The target is DNA mismatch repair protein MutT, or possibly one domain of it.

Target sequence: MQNKKLPGVGVAVIIRKNNVLLGKRIGSHGEGTWQFPGGHLEFNEKLEDCAKREALEETNLKVKEIKFAAITNDLFKHENKHYITIFMVADYNSGKETIMEPKKCLEWKWFAWNKFPQPIFLPCQNLLKQNFNPFQT

Its binding site is a largely hydrophobic surface built on strands carrying Val9, Phe68, Ile71, Ile84 and Ile86, extended by Leu6, Pro7, Leu41 and Leu47. Polar groups come from residues such as Lys4, Lys46, Glu48, Asn73 and Gln130.

Starting binder sequence: MSPTERFLRRIADQAYEAVEDGDDDRFVELLSRVPRNDLGDLAVYAQESDPELVADVVEGLIAWRQSQ

The predicted pose of the binder on its target:
Amino acid sequence: MQNKKLPGVGVAVIIRKNNVLLGKRIGSHGEGTWQFPGGHLEFNEKLEDCAKREALEETNLKVKEIKFAAITNDLFKHENKHYITIFMVADYNSGKETIMEPKKCLEWKWFAWNKFPQPIFLPCQNLLKQNFNPFQT
Amino acid sequence: MSPTERFLRRIADQAYEAVEDGDDDRFVELLSRVPRNDLGDLAVYAQESDPELVADVVEGLIAWRQSQ
């Protein structure tokens, strides 16, 4: 058995409050693109718990009704990175969206599902190619 | 390990075998047993199993989900 690299596992949370929350990335691959809140799945962490944790840690938002939505296979060829992204859909519960990690995010804004800002992060591009709509689940 | 996790890990292992064998019918049958809300967990467990086949299994899962 050879020593092979595995893709990373990311969890993105699509937070619904009439619109969806996106933030502008800095400090890593896809810098300058807009993405949903999210991060790496941790050891022994359930997907629902990861989505809840990342929403709170990155945006200060508490969410509810968290459900699996979609999966993307994301090849960042220029950066030589590979992620499988698990998208979770959640409803806004409470809190005011706040830049909790200013070295990783420049701003949080709410956008209508069909009016995304440009440019969007590769996993979000791949999600949109799947004809997914979080309001028609 | 929960009964659900044990089930999903077994499906993931069998899905790898189906991909390795080129058995598309078996792959579809295996995924049809998995509740839609458990597909995320299935993808996580599949990613842990066999690095040589992980992309093929994940792309198969994505394609199957889109066809539903």

This 68-residue minibinder meets the target through helices 3 and 4 and the loop between them. All structures and outcomes here come from computation rather than laboratory measurement. Each trial modifies the best design so far, the incumbent, and is compared with it.

Trial 1 makes the substitution Arg65Met in helix 4, where the arginine rests against target Ala70. It is predicted to improve binding greatly and becomes the incumbent. Methionine lies against target Phe68 instead, and its flexible, nonpolar chain probably suits this hydrophobic patch better than a charged one.

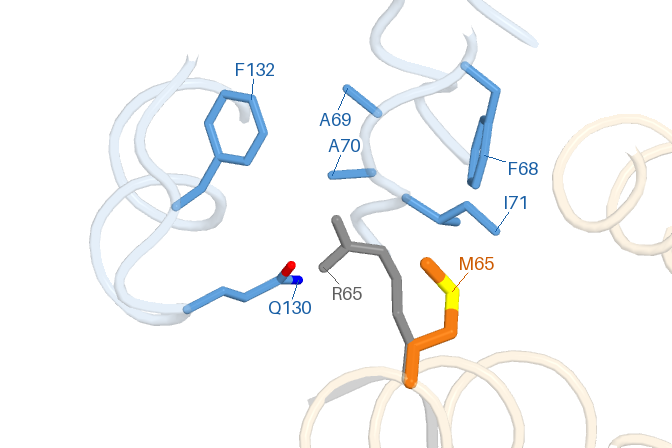
Arg65Met is shown near target Phe68 and Ala70, with the old side chain gray, the new one orange and target residues blue. Each close-up shows one of several predicted models, with close polar atoms joined by dashes; some don't hold up in repeat predictions, and the text doesn't count them.

Trial 2 combines Gly40Ala in helix 3 with Pro51Lys in the loop. The glycine grazes target Leu47, Phe68, Ile71 and Ile86, while the proline contacts target Lys4 and Leu6. The pair comes out far behind in the prediction and is dropped. No reliable bound arrangement emerges, so crowding by the added methyl and loss of the proline's rigidity are only possibilities.

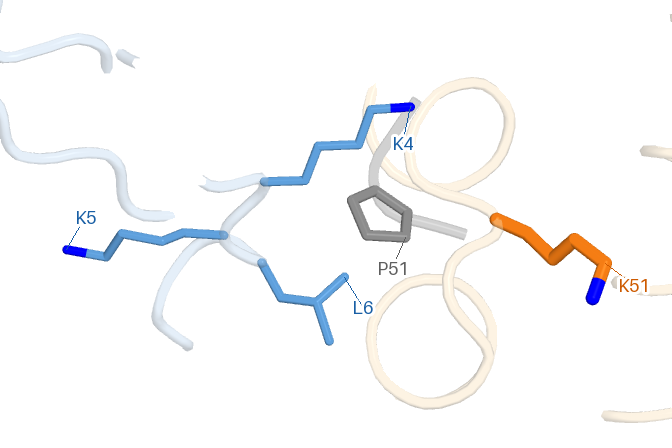
Pro51Lys is overlaid on the earlier design's pose beside target Lys4, Lys5 and Leu6.

Trial 3 tries Leu39Gln in helix 3, where the leucine leans on target Phe68. This is predicted to impair binding severely, and leucine stays. Glutamine still reaches the ring, but a polar amide is probably a poor replacement for hydrocarbon there.

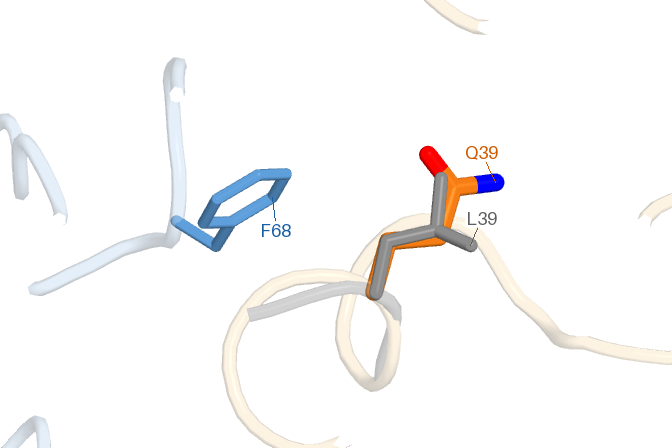
Leu39Gln is shown beside target Phe68.

Trial 4 pairs Asn37Gln and Asp41Tyr in helix 3, where the old residues only brush target Phe68 and Leu47, respectively. Together they are predicted to stabilize the complex, and both are kept. Gln37 remains peripheral, whereas Tyr41 lies against target Lys46 and Leu47 and hydrogen-bonds to the target's Leu47 backbone and Glu48. Those contacts offer a plausible explanation, though neither substitution is tested alone.

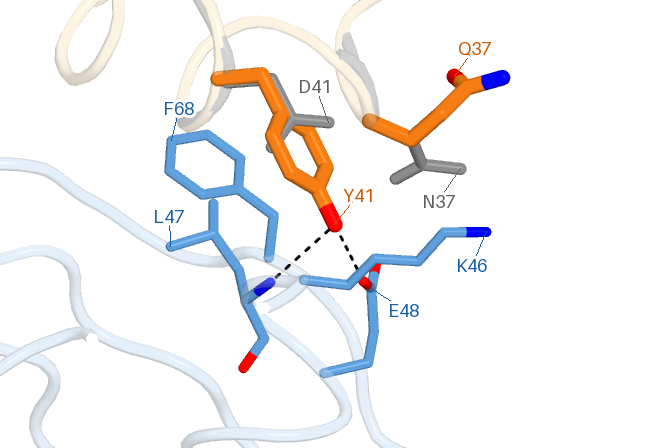
Asp41Tyr and Asn37Gln are shown with target Lys46, Leu47, Glu48 and Phe68.

Trial 5 brings Ala15Leu and Val19Ile to helix 1, where neither old residue has lasting contact with the target. The variant comes out ahead in the prediction and becomes the incumbent. The new residues also stay off the interface, although binder Tyr41 now nestles against target Glu48 too. The contacts explain little; larger side chains may fill out the binder's own core.

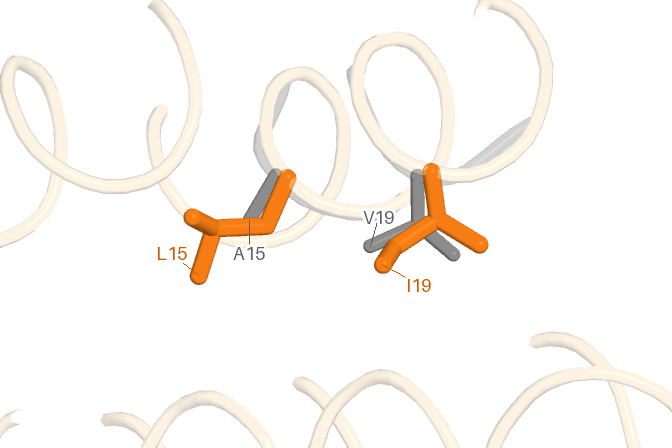
Ala15Leu and Val19Ile are shown with no target residue close enough to draw.

Trial 6 makes Tyr41His and Glu48Tyr in helix 3. The tyrosine spans target Lys46 to Glu48, while the binder's own Glu48 skims target Leu6. The pair is predicted to impair binding and is discarded. His41 keeps the contacts with target Lys46 and Leu47 but loses target Glu48, and Tyr48 finds no steady partner. Histidine's shorter reach may contribute.

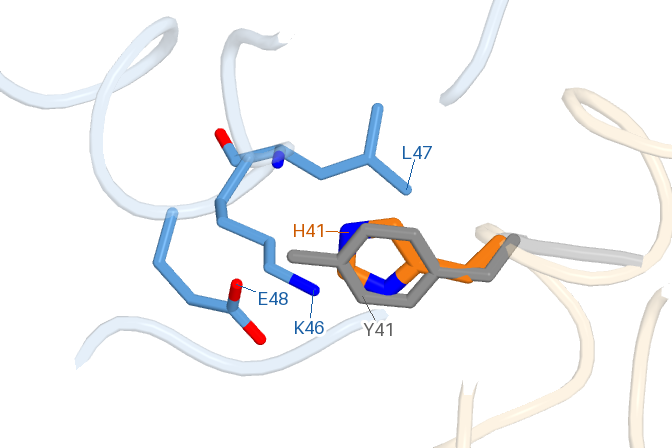
Tyr41His is shown with target Lys46, Leu47 and Glu48.

Trial 7 joins Arg36Tyr and Gly40Trp in helix 3. The arginine hydrogen-bonds to the backbone of target Ala69, and the glycine faces the hydrophobic patch around target Ile71. The substitutions are predicted to destabilize the complex greatly, and neither is kept. The binder cannot be placed with confidence. As in trial 2, position 40 may lack room for a side chain, but a second substitution again clouds the cause.

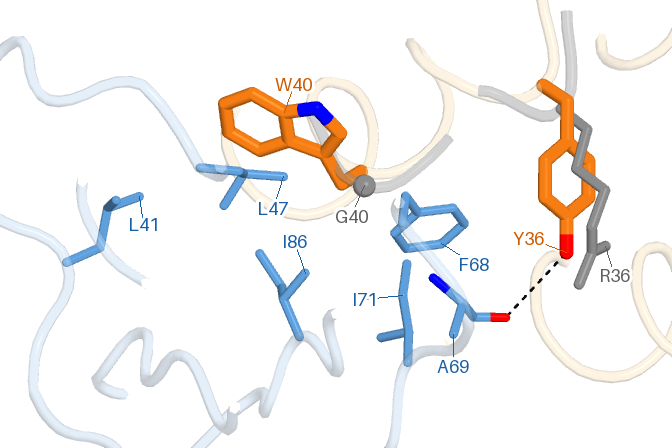
Gly40Trp and Arg36Tyr are shown with target Leu47, Phe68, Ala69, Ile71 and Ile86.

Trial 8 combines Glu52Ser in the loop with Val58Phe in helix 4. The glutamate forms a salt bridge with target Lys4, and the valine touches target Asn73 and Ile84. In the prediction this comes out behind, so the incumbent stands. Ser52 loses hold of the target, while Phe58 keeps valine's partners. Binder Gln47, Glu59 and Leu61 all lose contacts, suggesting a shifted fit.

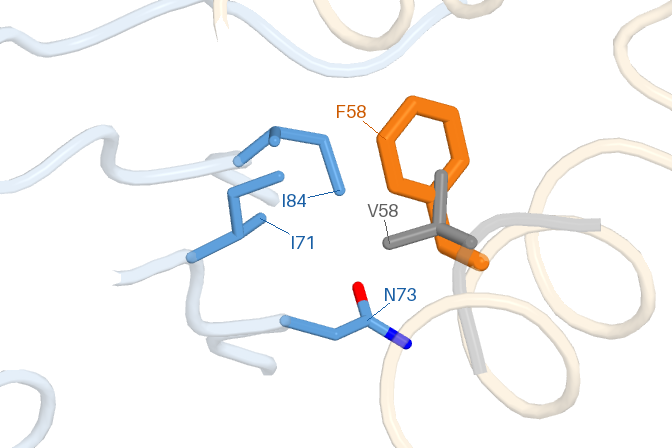
Val58Phe is shown with target Ile71, Asn73 and Ile84.

Trial 9 makes Val44Ile and Gln47Glu in helix 3. The valine contacts target Leu41; the glutamine touches target Pro7 and Val9 and hydrogen-bonds to that proline's backbone. Predicted binding is about unchanged, and the incumbent stays. Ile44 adds target Leu47 and Ile86, while Glu47, whose charged side chain cannot donate a hydrogen bond, keeps only target Val9. Gain and loss may cancel.

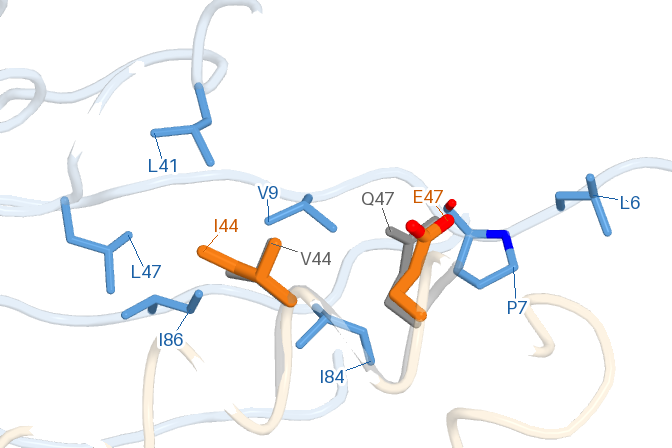
Val44Ile and Gln47Glu are shown with target Pro7, Val9, Leu41, Leu47 and Ile86.

Trial 10 puts Ile62Asn and Met65Phe in helix 4. The isoleucine sits on target Ile71 and Thr72, the methionine on target Phe68 and Ile71. The variant falls far behind in the prediction and is dropped. Asn62 hydrogen-bonds to the target's Ile71 backbone and Gln130, Phe65 touches target Phe68 and Ala69, and binder Glu59 lets go of target Asn73. The new bonds may not repay these losses, since polar groups must shed water to form them.

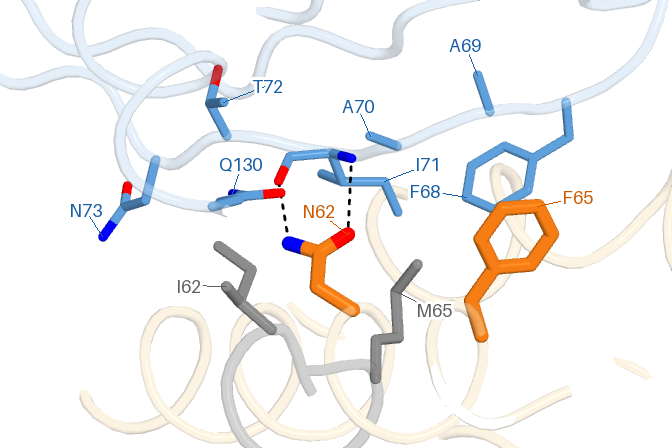
Ile62Asn and Met65Phe are shown with target Phe68, Ala69, Ile71, Thr72 and Gln130.

Trial 11 tests Tyr41Val, replacing the ring that lies along target Lys46, Leu47 and Glu48. It is predicted to destabilize the complex, so tyrosine remains. Valine touches only target Leu47, and is probably too short and too nonpolar to replace tyrosine's packing and hydrogen bonds.

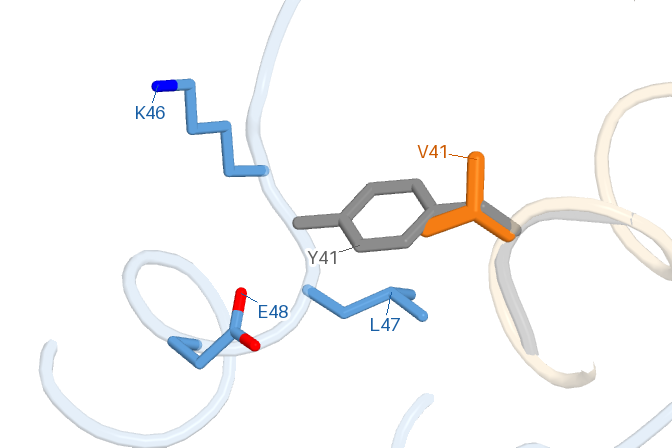
Tyr41Val is shown with target Lys46, Leu47 and Glu48.

Trial 12 takes Val58Phe alone, at the valine facing target Asn73 and Ile84. The substitution is predicted to impair binding and is set aside. Phe58 adds target Ile71, but binder Gln47 again loses its bond to target Pro7, and binder Glu59 its packing against target Asn73. The bulky ring seems to disturb the surrounding fit.

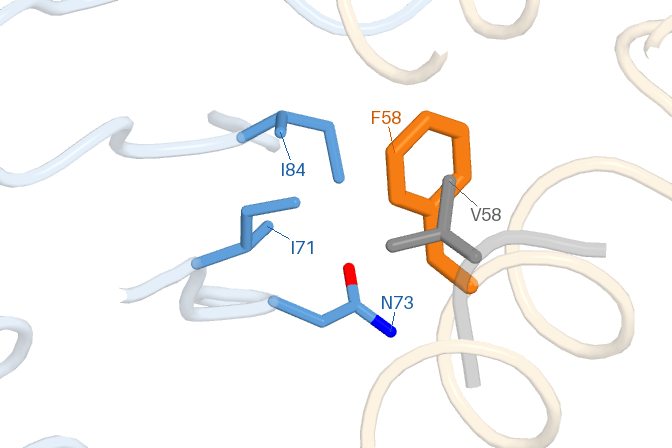
Val58Phe is shown among target Ile71, Asn73 and Ile84.

Trial 13 pairs Tyr41Phe with Leu61Lys. The tyrosine hydrogen-bonds to target Leu47 and Glu48, and the leucine, in helix 4, covers target Ile71. The prediction puts this variant far behind the incumbent, which stays. With no dependable structure for the complex, the cause is uncertain: losing the hydroxyl and placing a charge on a hydrophobic surface could each be costly.

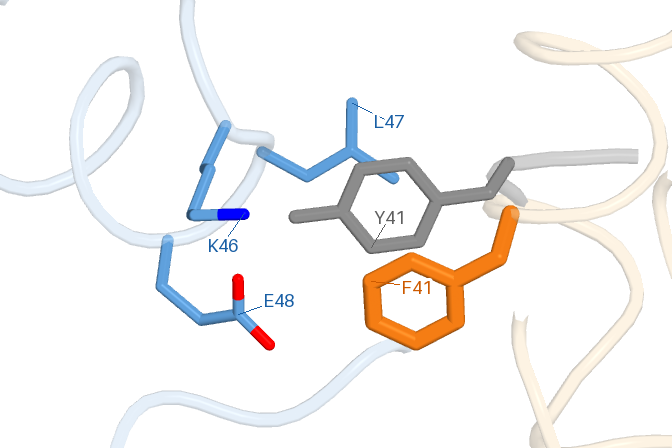
Tyr41Phe is shown with target Lys46, Leu47 and Glu48.

Trial 14 makes Glu59Ser in helix 4, where the glutamate lies against target Asn73 and hydrogen-bonds to it. This is predicted to destabilize the complex and is not kept. Serine hardly reaches the asparagine, so length probably matters as well as polarity.

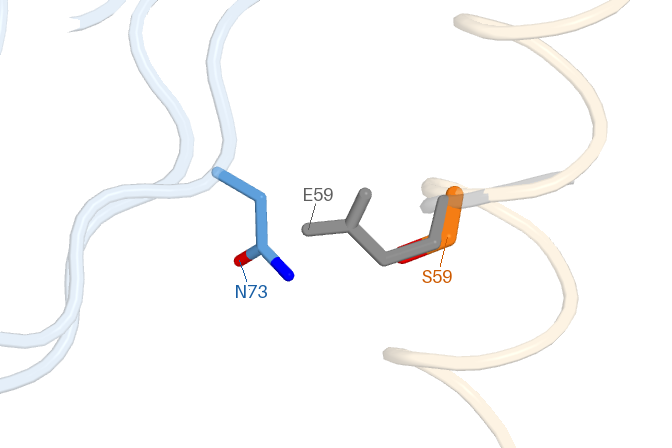
Glu59Ser is shown beside target Asn73.

Trial 15 combines Gln47Lys and Pro51Ser, replacing the glutamine on target Pro7 and Val9 and the proline on target Lys4 and Leu6. The pair comes out behind in the prediction and is discarded. Lys47 keeps the packing without the backbone hydrogen bond, and Ser51 only grazes the proline's partners. Either loss could contribute.

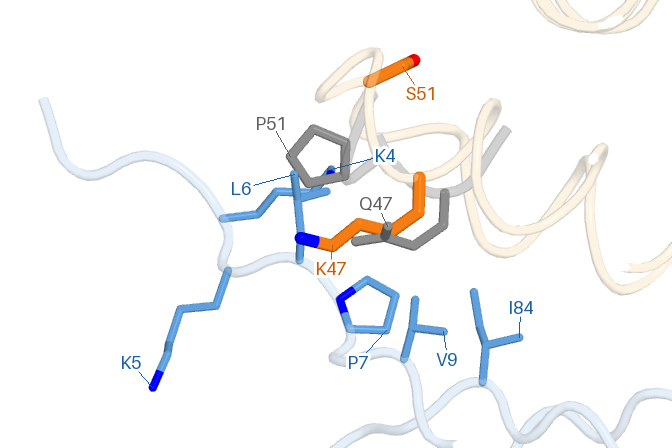
Gln47Lys and Pro51Ser are shown with target Lys4, Leu6, Pro7 and Val9.

Trial 16 tries Ala55Asn in helix 4, where the alanine lightly touches target Asn73. The prediction is about level, so alanine stays. Asn55 hydrogen-bonds to that asparagine, but binder Gln47 loses its bond to target Pro7, perhaps an even trade.

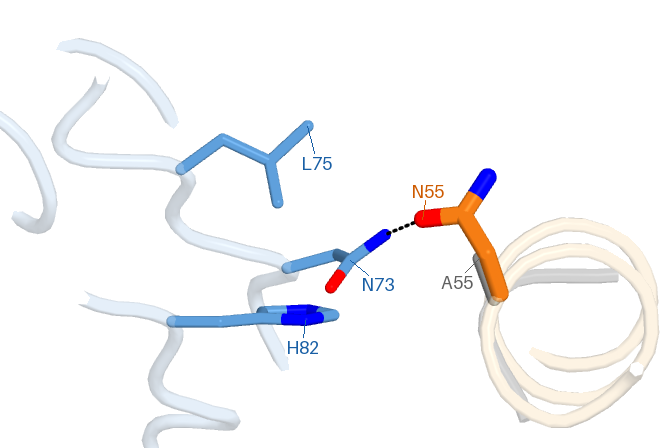
Ala55Asn is shown with target Asn73, Leu75 and His82.

Trial 17 couples Tyr41His with Glu48Ile, at the tyrosine along target Lys46 to Glu48 and the binder glutamate near target Leu6. It is predicted to impair binding, and the incumbent holds. Ile48 merely brushes that leucine, and His41 again misses target Glu48. Alongside trials 6 and 11, this suggests that tyrosine's reach matters.

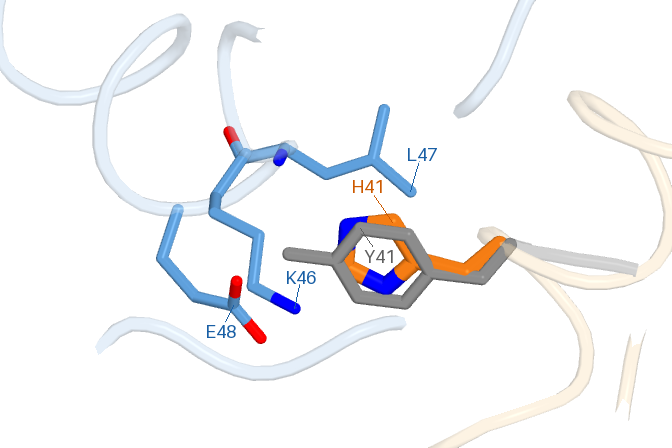
Tyr41His is shown beside target Lys46, Leu47 and Glu48.

Trial 18 makes Gln47His and Asp56Glu. The glutamine engages target Pro7 and Val9, while the aspartate in helix 4 has no steady target partner. The pair is predicted to improve binding and is kept. His47 preserves the packing and backbone hydrogen bond, and Glu56 stays off the interface. Binder Val44 gains target Leu47 as binder Val54 loses target Pro7. A more rigid donor or glutamate's greater helix preference might help, but the contacts do not settle it.

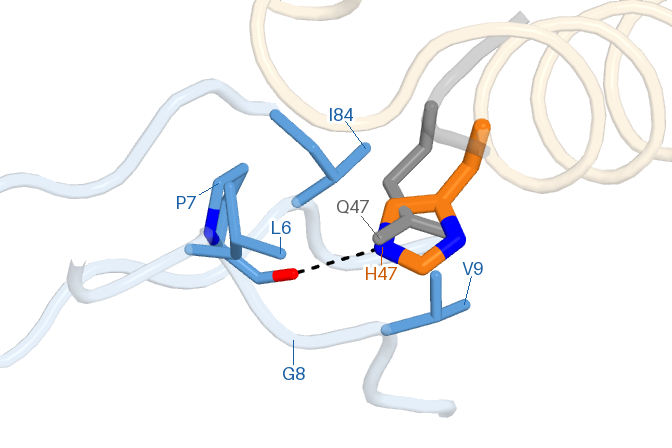
Gln47His is shown with target Leu6, Pro7, Val9 and Ile84.

This incumbent is the best design overall, carrying Ala15Leu, Val19Ile, Asn37Gln, Asp41Tyr, Gln47His, Asp56Glu and Arg65Met. It comes out far ahead of the start in the prediction, with a confidently modelled interface.

Final binder sequence: MSPTERFLRRIADQLYEAIEDGDDDRFVELLSRVPRQDLGYLAVYAHESDPELVAEVVEGLIAWMQSQ

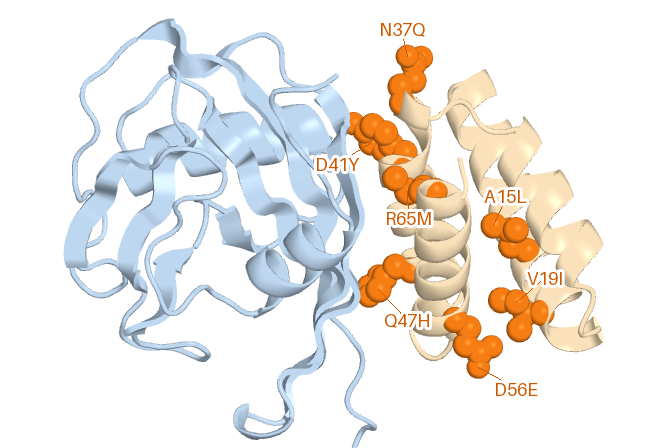
The final complex is shown with the target pale blue, the binder pale orange and side chains that differ from the start as orange spheres.

Against this target, the predictions favor a hydrophobic center of moderately sized side chains: binder Leu39 and Met65 on target Phe68, binder Leu61 and Ile62 on target Ile71, binder Val58 on target Ile84, and binder Val44 on target Leu41 and Leu47. Around it, they favor a tyrosine at binder position 41 that reaches target Glu48, a glutamate at 59 long enough to meet target Asn73, and probably histidine at 47 against the backbone of target Pro7.

They disfavor glutamine at 39, arginine at 65, a bulky ring at 58 and shorter residues at 41 or 59. On the less certain evidence of paired substitutions, they also favor larger hydrophobic residues at 15 and 19, keeping binder Gly40 and Pro51, and avoiding polar or charged side chains at 61 and 62.